Questions and answers on a minibinder for the flagellar FliJ protein

The target is the flagellar FliJ protein from Gammaproteobacteria.

Target sequence: MKASDPLNTLIDQSRKARDAAGRLLAEEQRGGETTAAQLKTLQEYRREYCQRLQEAMARGISSAALDDYNRFIRSLDGAIARAQAALDQQQERIAASRDHWRQRQRQLSSYNTLVARRTERERQQEQRRERLQSDEITQNILARRQSAEEPSLV

Starting binder sequence: VPLSPPDFLRALAAFLRYRSTGDRDDDPDTDDDTEPVADMVIEGSGLSPDEFARLAMRLLRPFLDDD

The two are predicted to dock like this:
């Protein structure tokens, strides 16, 4: 019967919203990891081809071959620049998605705190009711003892 | 995983041939990371596909002599 409790409904909706935000964050993080790996690979290729150009220059290289190396390295630099820009944009989206997830987590924690406080108040009220009932029983026992011990007056 | 320089050039040349014909039945067995990287390099070149293919072949030729 707690499914109709408005606070439990808010907790369920808040949990679903947090989980949806978490799935989006994870998806964006995977995209960022993929782009970062591609950037690393491009940077490694650039390093290798720059090294090969330096070696070729040390042995003597024609003007045409130098042009070919420079054009290819320029292509790598263009790819690197685009991958870096994509990664930067992805990292901004990841940060925003992480902040959104944190906001949903805080909202859920707030509702859980309210439930915990309501449950504790109900427990304390039940304990107070039990103490009053126990005190009433004790007073009735004492009143019966006083009646039984009271001399007949007659 | 990065390819060796001659293997990367071979992958670029094969990728360009595949794009121009569209009927390559035996595509290079490159891992999934190579095709997107190849695309980025080709687009970053500013060259037409034919110009880039000739550039890649000229750079690949010295490595073919080692094989």
């Amino acid at each position: 019967m707690k499914a109709s409790d408005p606070l439990n409904t808010l907790i369920d909706q808040s949990r679903k919203a947090r989980d949806a935000a978490g799935r989006l964050l994870a998806e964006e993080q995977r995209g960022g990891e993929t782009t970062a790996a591609q950037l690393k690979t491009l940077q490694e290729y650039r390093r290798e081809y720059c090294q090969r150009l330096q070696e070729a220059m040390a042995r003597g290289i024609s003007s045409a071959a130098l042009d070919d190396y420079n054009r290819f390295i320029r292509s790598l630099d263009g790819a690197i620049a685009r991958a870096q820009a994509a990664l930067d944009q992805q990292q901004e989206r990841i940060a925003a998605s992480r902040d959104h997830w944190r906001q949903r987590q805080r909202q859920l924690s707030s509702y859980n705190t309210l439930v915990a406080r309501r449950t504790e108040r109900e427990r304390q009220q039940e304990q107070r009711r039990e103490r009053l009932q126990s005190d009433e029983i004790t007073q009735n026992i004492l009143a019966r003892r006083q009646s039984a011990e009271e001399p007949s007056l007659v | 995983v990065p390819l060796s320089p001659p293997d990367f050039l071979r992958a670029l040349a094969a990728f360009l041939r595949y794009r121009s014909t569209g009927d390559r039945d035996d595509d290079p067995d490159t891992d999934d990371d190579t095709e997107p990287v190849a695309d980025m390099v080709i687009e970053g070149s500013g060259l037409s596909p034919d110009e880039f293919a000739r550039l890649a072949m000229r750079l690949l030729r010295p490595f073919l002599d080692d094989d």

Structures and binding outcomes alike are computed from predicted complexes; nothing here has been measured.

Trial 1. What is the expected binding outcome of D33H/F63L/D66E, made on the starting design, which is the first parent? Result: Probably improved binding. In the parent, binder Asp33 (helix 2) and Asp66 (C-terminal loop) make no steady contact, while Phe63 (helix 3) packs on target Arg52. After the swaps, His33 packs on target Ala37 and Gln38 and hydrogen-bonds to Thr41, Leu63 still covers Arg52, and Glu66 forms a salt bridge with Arg52. The new polar and charged contacts may explain the gain, but the three swaps cannot be separated. All three carry forward into the parent.

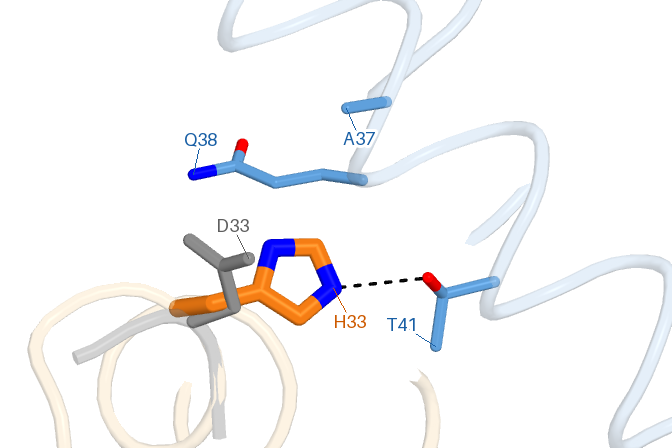
Close-up of D33H, with the old side chain in gray, the new one in orange and target residues Ala37, Gln38 and Thr41 in blue. Dashes in these pictures mark polar contacts in a single prediction; some don't hold up in repeat predictions, and the text doesn't count them.

Trial 2. State whether L12V/V41M/S45R is favourable or unfavourable for binding. Result: Unfavourable, and strongly so by prediction. In the parent, Leu12 (helix 1) packs on target Phe72, Val41 (helix 2) packs on Leu76, and Ser45 (helix 2) lies only lightly against Ser75. The variant's modelled position is too uncertain for its new contacts to be read. One possible reason is that Arg45 brings bulk and charge to a place held by a small, neutral side chain, though any of the three could be at fault. The parent stays as it was.

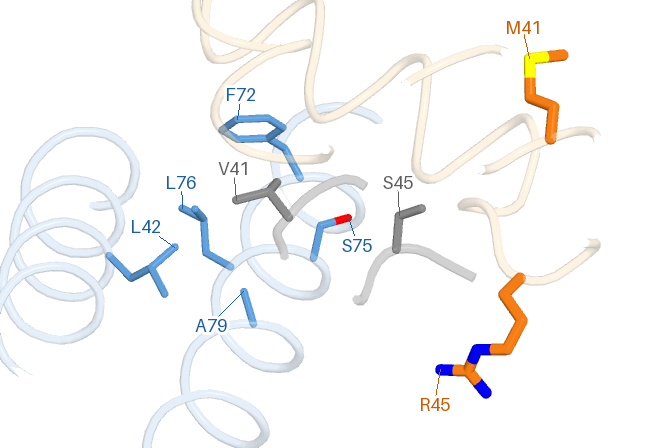
Close-up of V41M and S45R, with the variant laid onto the earlier design's pose, near target residues Leu42, Phe72, Ser75, Leu76 and Ala79.

Trial 3. I'd be much obliged if you could tell me whether F52L improves the affinity of this binder for the target. Result: Yes, affinity is predicted to improve. Phe52, on helix 3, packs on target Phe72; Leu52 gives that up and only grazes Ser75. Elsewhere, binder Met40 gains packing on Ala83, while Phe8 loses Phe72 and Val41 loses Leu76. More contacts go than come, so the contacts do not explain this result. Leu52 joins the parent.

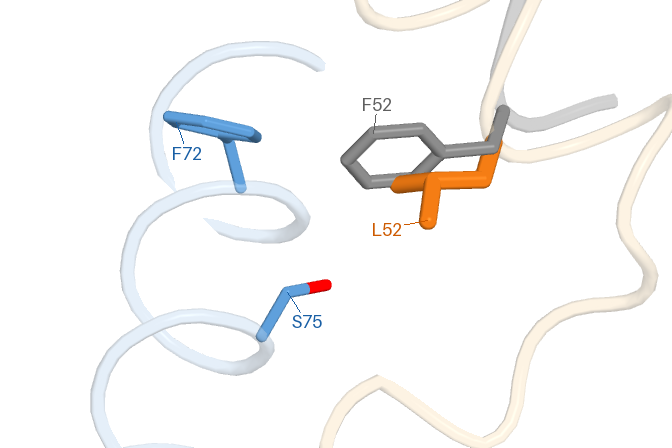
Close-up of F52L, with target residues Phe72 and Ser75.

Trial 4. Any binding penalty from F8M/L55Q? Result: Yes, a large penalty is predicted. In the parent, Phe8 (helix 1) packs on target Tyr45, and Leu55 (helix 3) packs on Asp68, Arg71 and Phe72. The model cannot settle where the variant sits, so its contacts are unknown. Gln55 probably suits the surface of Phe72 less well than leucine does, because it is polar, but F8M may share the blame. The parent is unchanged.

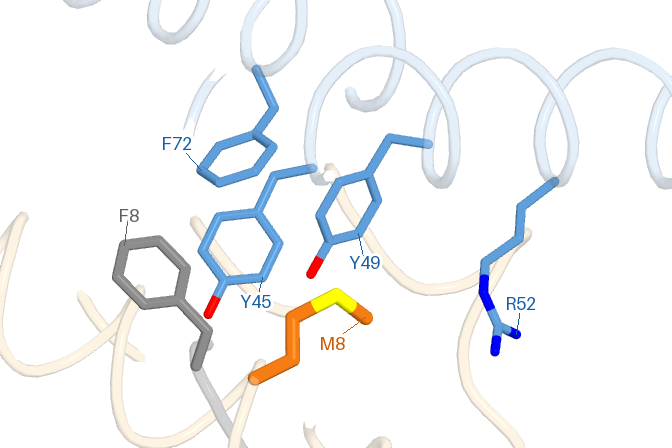
Close-up of F8M, with the variant laid onto the earlier design's pose, near target residues Tyr45, Tyr49, Arg52 and Phe72.

Trial 5. What is the expected binding outcome of L47Y/L55F? Result: Probably much diminished binding. Leu47, in the loop before helix 3, barely reaches target Arg71 and Ser75; Tyr47 packs on Arg71. On helix 3, Phe55 keeps Arg71 and Phe72 but loses the packing on Asp68 that Leu55 had, and binder Pro2 comes away from Thr41. The larger aromatic rings may crowd this surface, though the pair cannot be split. The parent keeps both leucines.

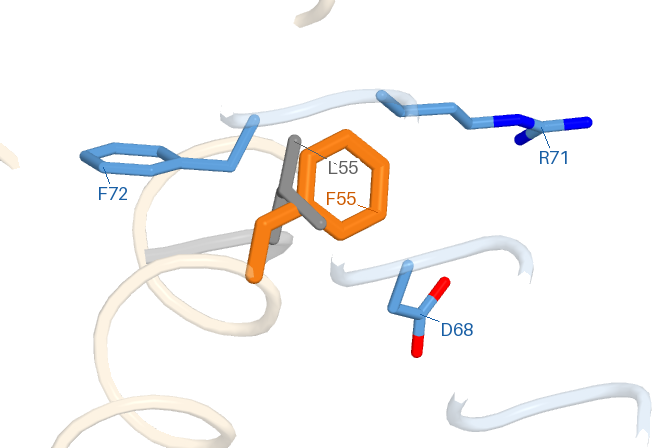
Close-up of L55F, with target residues Asp68, Arg71 and Phe72.

Trial 6. State whether M40R/L55W is favourable or unfavourable for binding. Result: Unfavourable, by a wide margin in the prediction. Met40, on helix 2, packs on target Gln38, Leu42 and Ala83, and Leu55 on Asp68, Arg71 and Phe72. No trustworthy placement emerges for the variant. Arg40 puts a charge beside the nonpolar Leu42 and Ala83, a likely cost, but Trp55 is also much bulkier than leucine and may contribute. Neither swap is kept.

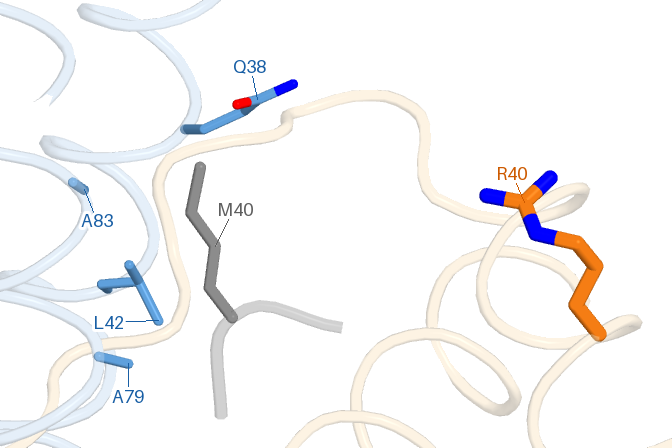
Close-up of M40R, with the variant laid onto the earlier design's pose, near target residues Gln38, Leu42, Ala79 and Ala83.

Trial 7. I'd be much obliged if you could tell me whether F8M/L9F/V37L improves the affinity of this binder for the target. Result: No, affinity is predicted to drop sharply. On helix 1, Met8 still packs on target Tyr45, but Phe9 keeps only Tyr49 where Leu9 also covered Phe72. On helix 2, Leu37 holds Gln38, Thr41 and Leu42 but loses Tyr45. The backbone hydrogen bonds from binder Leu3 to Tyr45 and Pro5 to Tyr49 vanish too. The altered side-chain sizes may upset the fit, with no single swap identified as the cause. The parent stands.

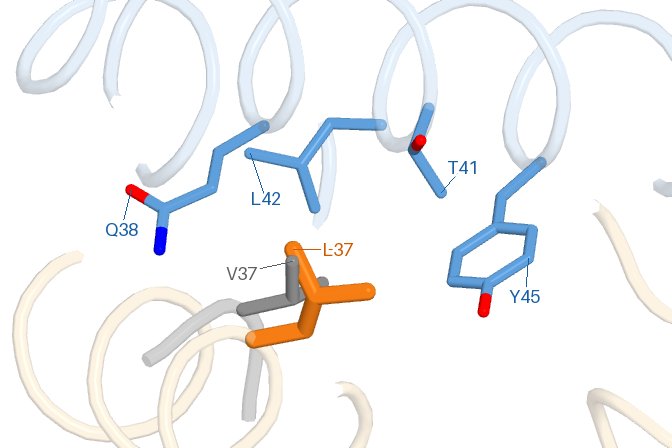
Close-up of V37L, with target residues Gln38, Thr41, Leu42 and Tyr45.

Trial 8. Any binding penalty from G44F? Result: Yes, a clear penalty is expected. Gly44, on helix 2, lies lightly against target Ser75, Gly78, Ala79 and Arg82, whereas Phe44 packs on Arg82 alone. Glycine has no side chain, so the likely trouble is bulk where the two surfaces run close together. As a single swap, this result belongs to position 44. Gly44 remains in the parent.

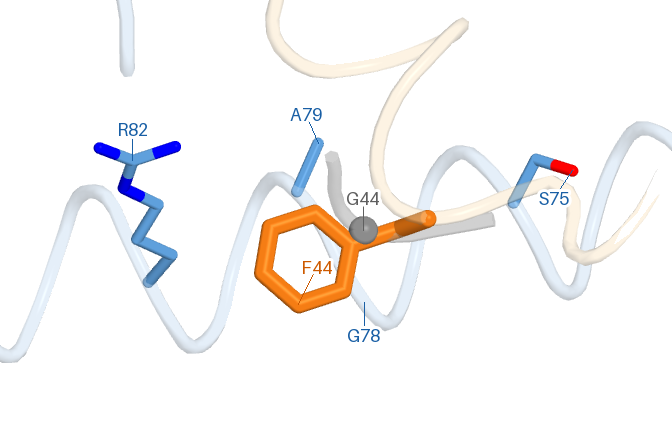
Close-up of G44F, with target residues Ser75, Gly78, Ala79 and Arg82.

Trial 9. What is the expected binding outcome of L3E/L9M/L55A? Result: Probably far weaker binding. The parent's Leu3, in the N-terminal loop, makes a backbone hydrogen bond to target Tyr45; Leu9 packs on Tyr49 and Phe72; Leu55 packs on Asp68, Arg71 and Phe72. The variant's pose is not dependable enough to show what replaces these. Alanine at 55 is probably too small to cover the same surface, but the three swaps are confounded. None is carried forward.

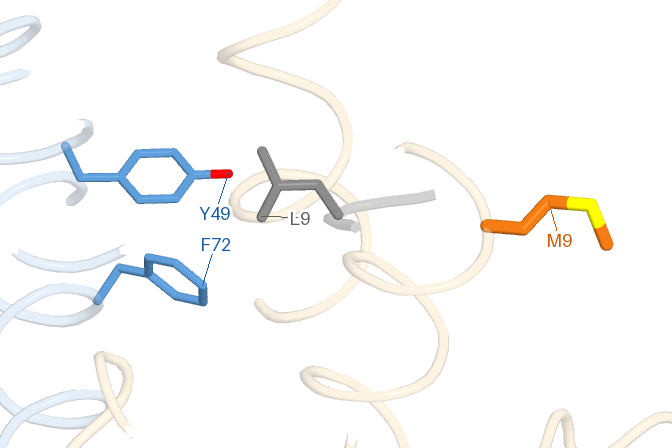
Close-up of L9M, with the variant laid onto the earlier design's pose, near target residues Tyr49 and Phe72.

Trial 10. State whether D39Q is favourable or unfavourable for binding. Result: Neither; it looks neutral in the prediction. Asp39 is on helix 2 but has no steady contact with the target, and Gln39 has none either. Removing a negative charge here therefore probably matters little. The parent keeps Asp39.

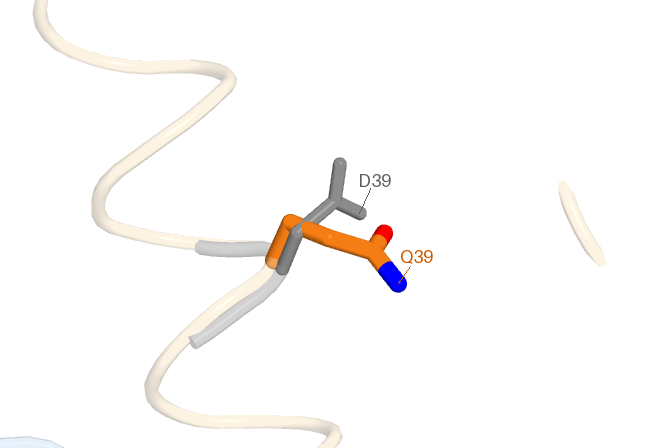
Close-up of D39Q, where no target residue is close enough to be drawn.

Trial 11. I'd be much obliged if you could tell me whether S45D improves the affinity of this binder for the target. Result: No, affinity is predicted to drop heavily. Ser45, on helix 2, packs on target Ser75. With Asp45 the model loses confidence in the pose, so no replacement contact can be named. The swap is alone, so the loss follows from it; a charge in a spot that held a small, neutral residue is the likely reason. Ser45 stays.

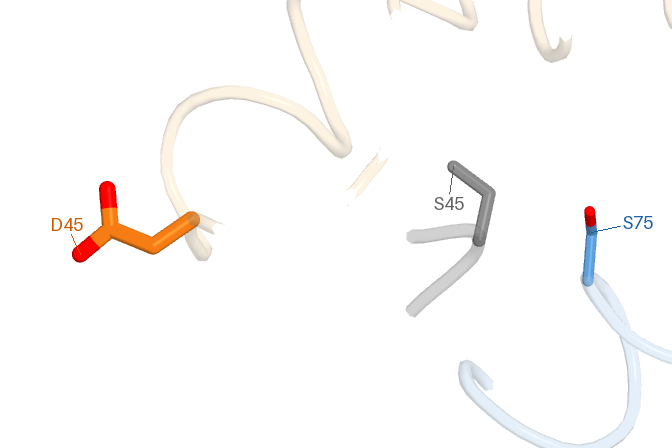
Close-up of S45D, with the variant laid onto the earlier design's pose, near target residue Ser75.

Trial 12. Any binding penalty from P36A/M40L? Result: None; it's a predicted bonus. Both positions are on helix 2. Pro36 hardly meets target Gln38, while Ala36 packs on it. Met40 packs on Gln38, Leu42 and Ala83, and Leu40 keeps all three and adds Ala79. The wider nonpolar contact probably helps, though the two swaps were not tested apart. Both enter the parent.

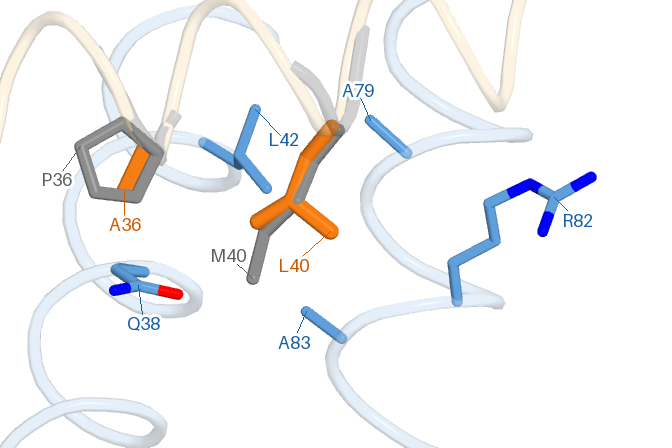
Close-up of M40L and P36A, with target residues Gln38, Leu42, Ala79, Arg82 and Ala83.

Trial 13. What is the expected binding outcome of F8A/G44E? Result: Probably greatly diminished binding. Ala8 only skims target Tyr45, where Phe8 packed firmly. Glu44 packs on Gly78, Ala79 and Arg82 and forms a salt bridge with Arg82, yet the whole binder shifts, and Pro5 loses both its packing on Tyr49 and its backbone hydrogen bond there. The new salt bridge evidently does not make up for the rest, perhaps because Ala8 is too small or Glu44 too bulky. The parent is retained.

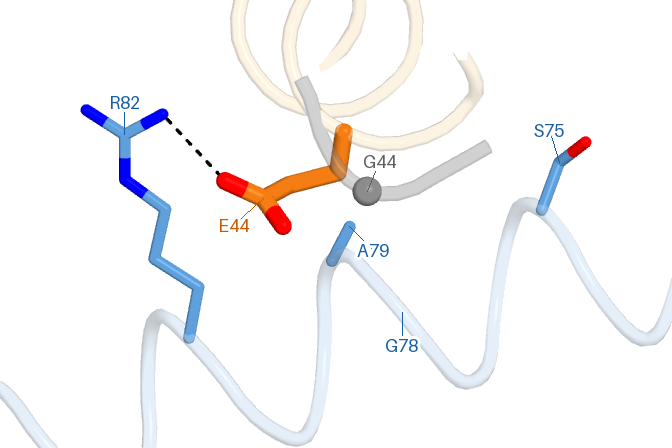
Close-up of G44E, with target residues Ser75, Gly78, Ala79 and Arg82.

Trial 14. State whether L9A/D50R/L55D is favourable or unfavourable for binding. Result: Unfavourable, with a large predicted loss. Ala9 only brushes target Tyr49 and no longer covers Phe72. Residue 50, on helix 3, touches nothing steadily before or after. Asp55 gains a salt bridge with Arg71 but gives up the packing on Asp68 and Phe72. Lost nonpolar cover over Phe72 is a plausible reason, shared between positions 9 and 55. The parent does not change.

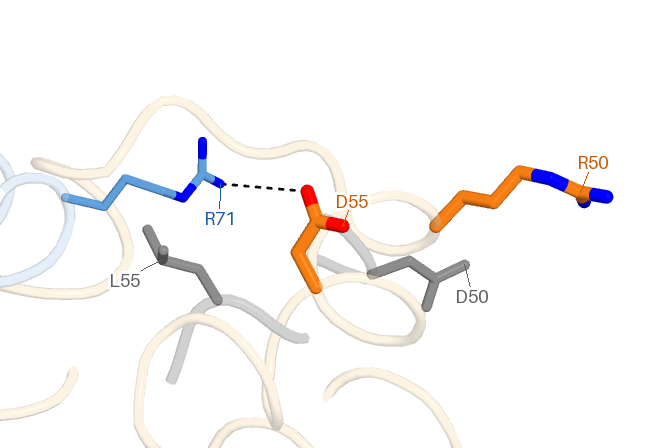
Close-up of L55D and D50R, with the old binder laid onto the new pose, near target residue Arg71.

Trial 15. I'd be much obliged if you could tell me whether T21R/L40Q improves the affinity of this binder for the target. Result: No, affinity is predicted to fall steeply. Thr21, on helix 1, has no steady target contact, while Leu40 packs on Gln38, Leu42, Ala79 and Ala83. The variant cannot be placed with confidence. Polar Gln40 is probably a poor match for that largely nonpolar patch, though T21R is not cleared. Leu40 and Thr21 stay.

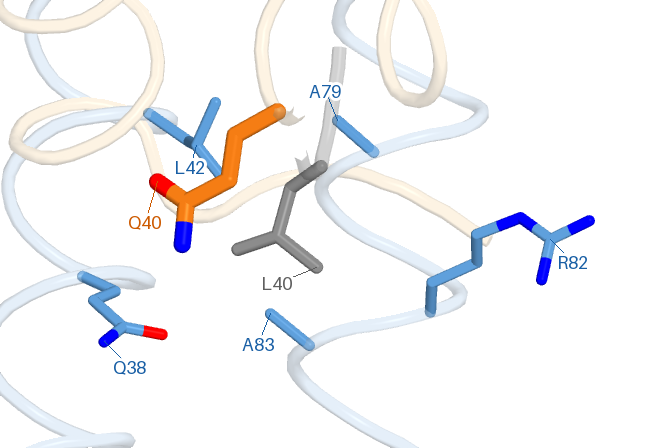
Close-up of L40Q, with the variant laid onto the earlier design's pose, near target residues Gln38, Leu42, Ala79, Arg82 and Ala83.

Trial 16. Any binding penalty from P5Y? Result: None, and no bonus either, by prediction. Pro5, at the start of helix 1, packs on target Glu48 and Tyr49 and makes a backbone hydrogen bond to Tyr49. Tyr5 loses that bond but adds packing on Tyr45 and Arg52. Binder Leu52 gains Phe72 as Leu9 loses Tyr49. Gains and losses seem to balance. The parent keeps Pro5.

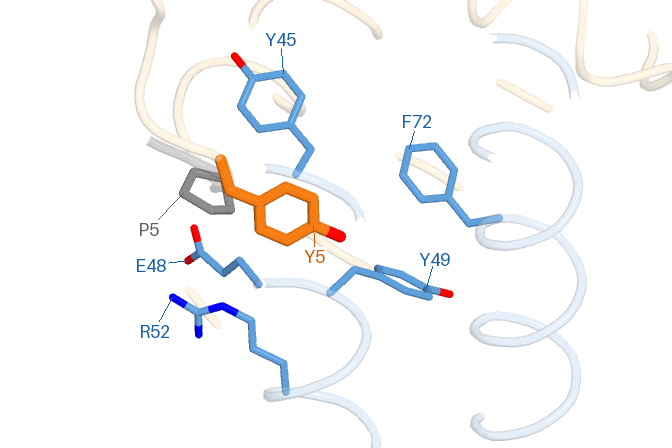
Close-up of P5Y, with target residues Tyr45, Glu48, Tyr49, Arg52 and Phe72.

Trial 17. What is the expected binding outcome of L40I/S45D? Result: Probably much diminished binding. Leu40 packs on target Gln38, Leu42, Ala79 and Ala83, and Ser45 on Ser75; the variant has no reliable pose to compare. S45D was already harmful alone in an earlier parent, so the charge at 45 may account for this loss, and little can be concluded about Ile40. The parent is left as it was.

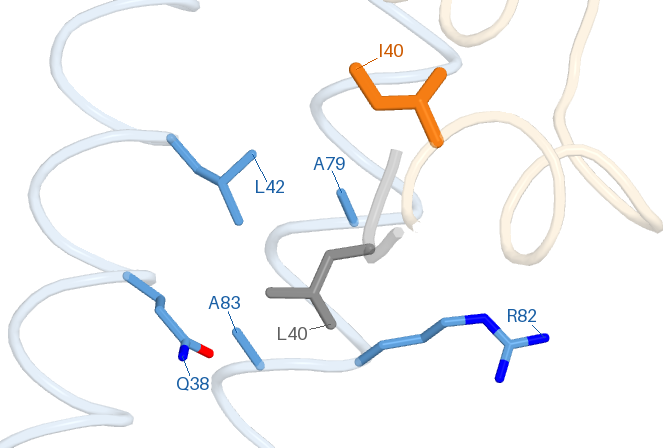
Close-up of L40I, with the variant laid onto the earlier design's pose, near target residues Gln38, Leu42, Ala79, Arg82 and Ala83.

The best design is thus the parent formed in trial 12, which carries D33H/P36A/M40L/F52L/F63L/D66E and is predicted to bind far better than the start.

Final binder sequence: VPLSPPDFLRALAAFLRYRSTGDRDDDPDTDDHTEAVADLVIEGSGLSPDELARLAMRLLRPLLDED

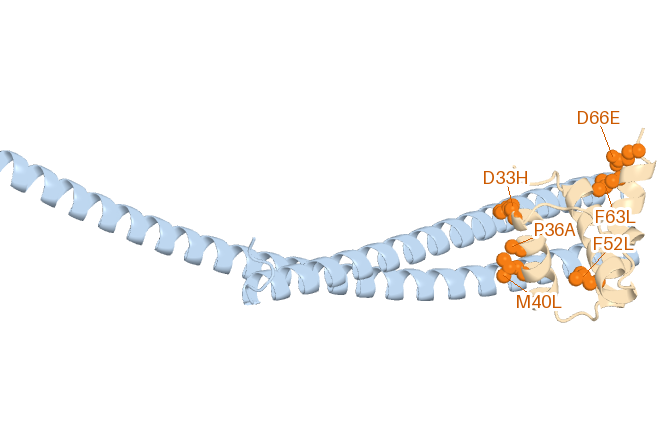
The whole final complex, with the target in pale blue, the binder in pale orange and the side chains that differ from the start as orange spheres.

What does this target want from a binder? The predictions favor nonpolar side chains along a helical surface centred on target Tyr45, Tyr49 and Phe72. Leucine is the best choice seen at binder position 55: phenylalanine, tryptophan, glutamine, alanine and aspartate all coincide with large losses, though always alongside other swaps. Phe8 and Leu9 look worth keeping on the same kind of shared evidence. At position 40, leucine over Leu42, Ala79 and Ala83 is favored, and arginine or glutamine is best avoided.

Where helix 2 runs close to the target, small residues are favored. Phenylalanine at 44 is harmful alone, and glutamate there fares badly in company despite its salt bridge. Aspartate at 45 is harmful alone, and arginine fails there in a group. Polar contacts seem to help nearer the edge: His33 reaches Thr41, and Arg58 pairs with Asp68. Glu66's salt bridge with Arg52 is absent from the final model, so its value is uncertain. Leucine at 52 is favored for reasons the contacts leave open, while positions 5 and 39 tolerate the single swaps tried. A new charged contact, then, is no substitute for lost nonpolar packing in these predictions.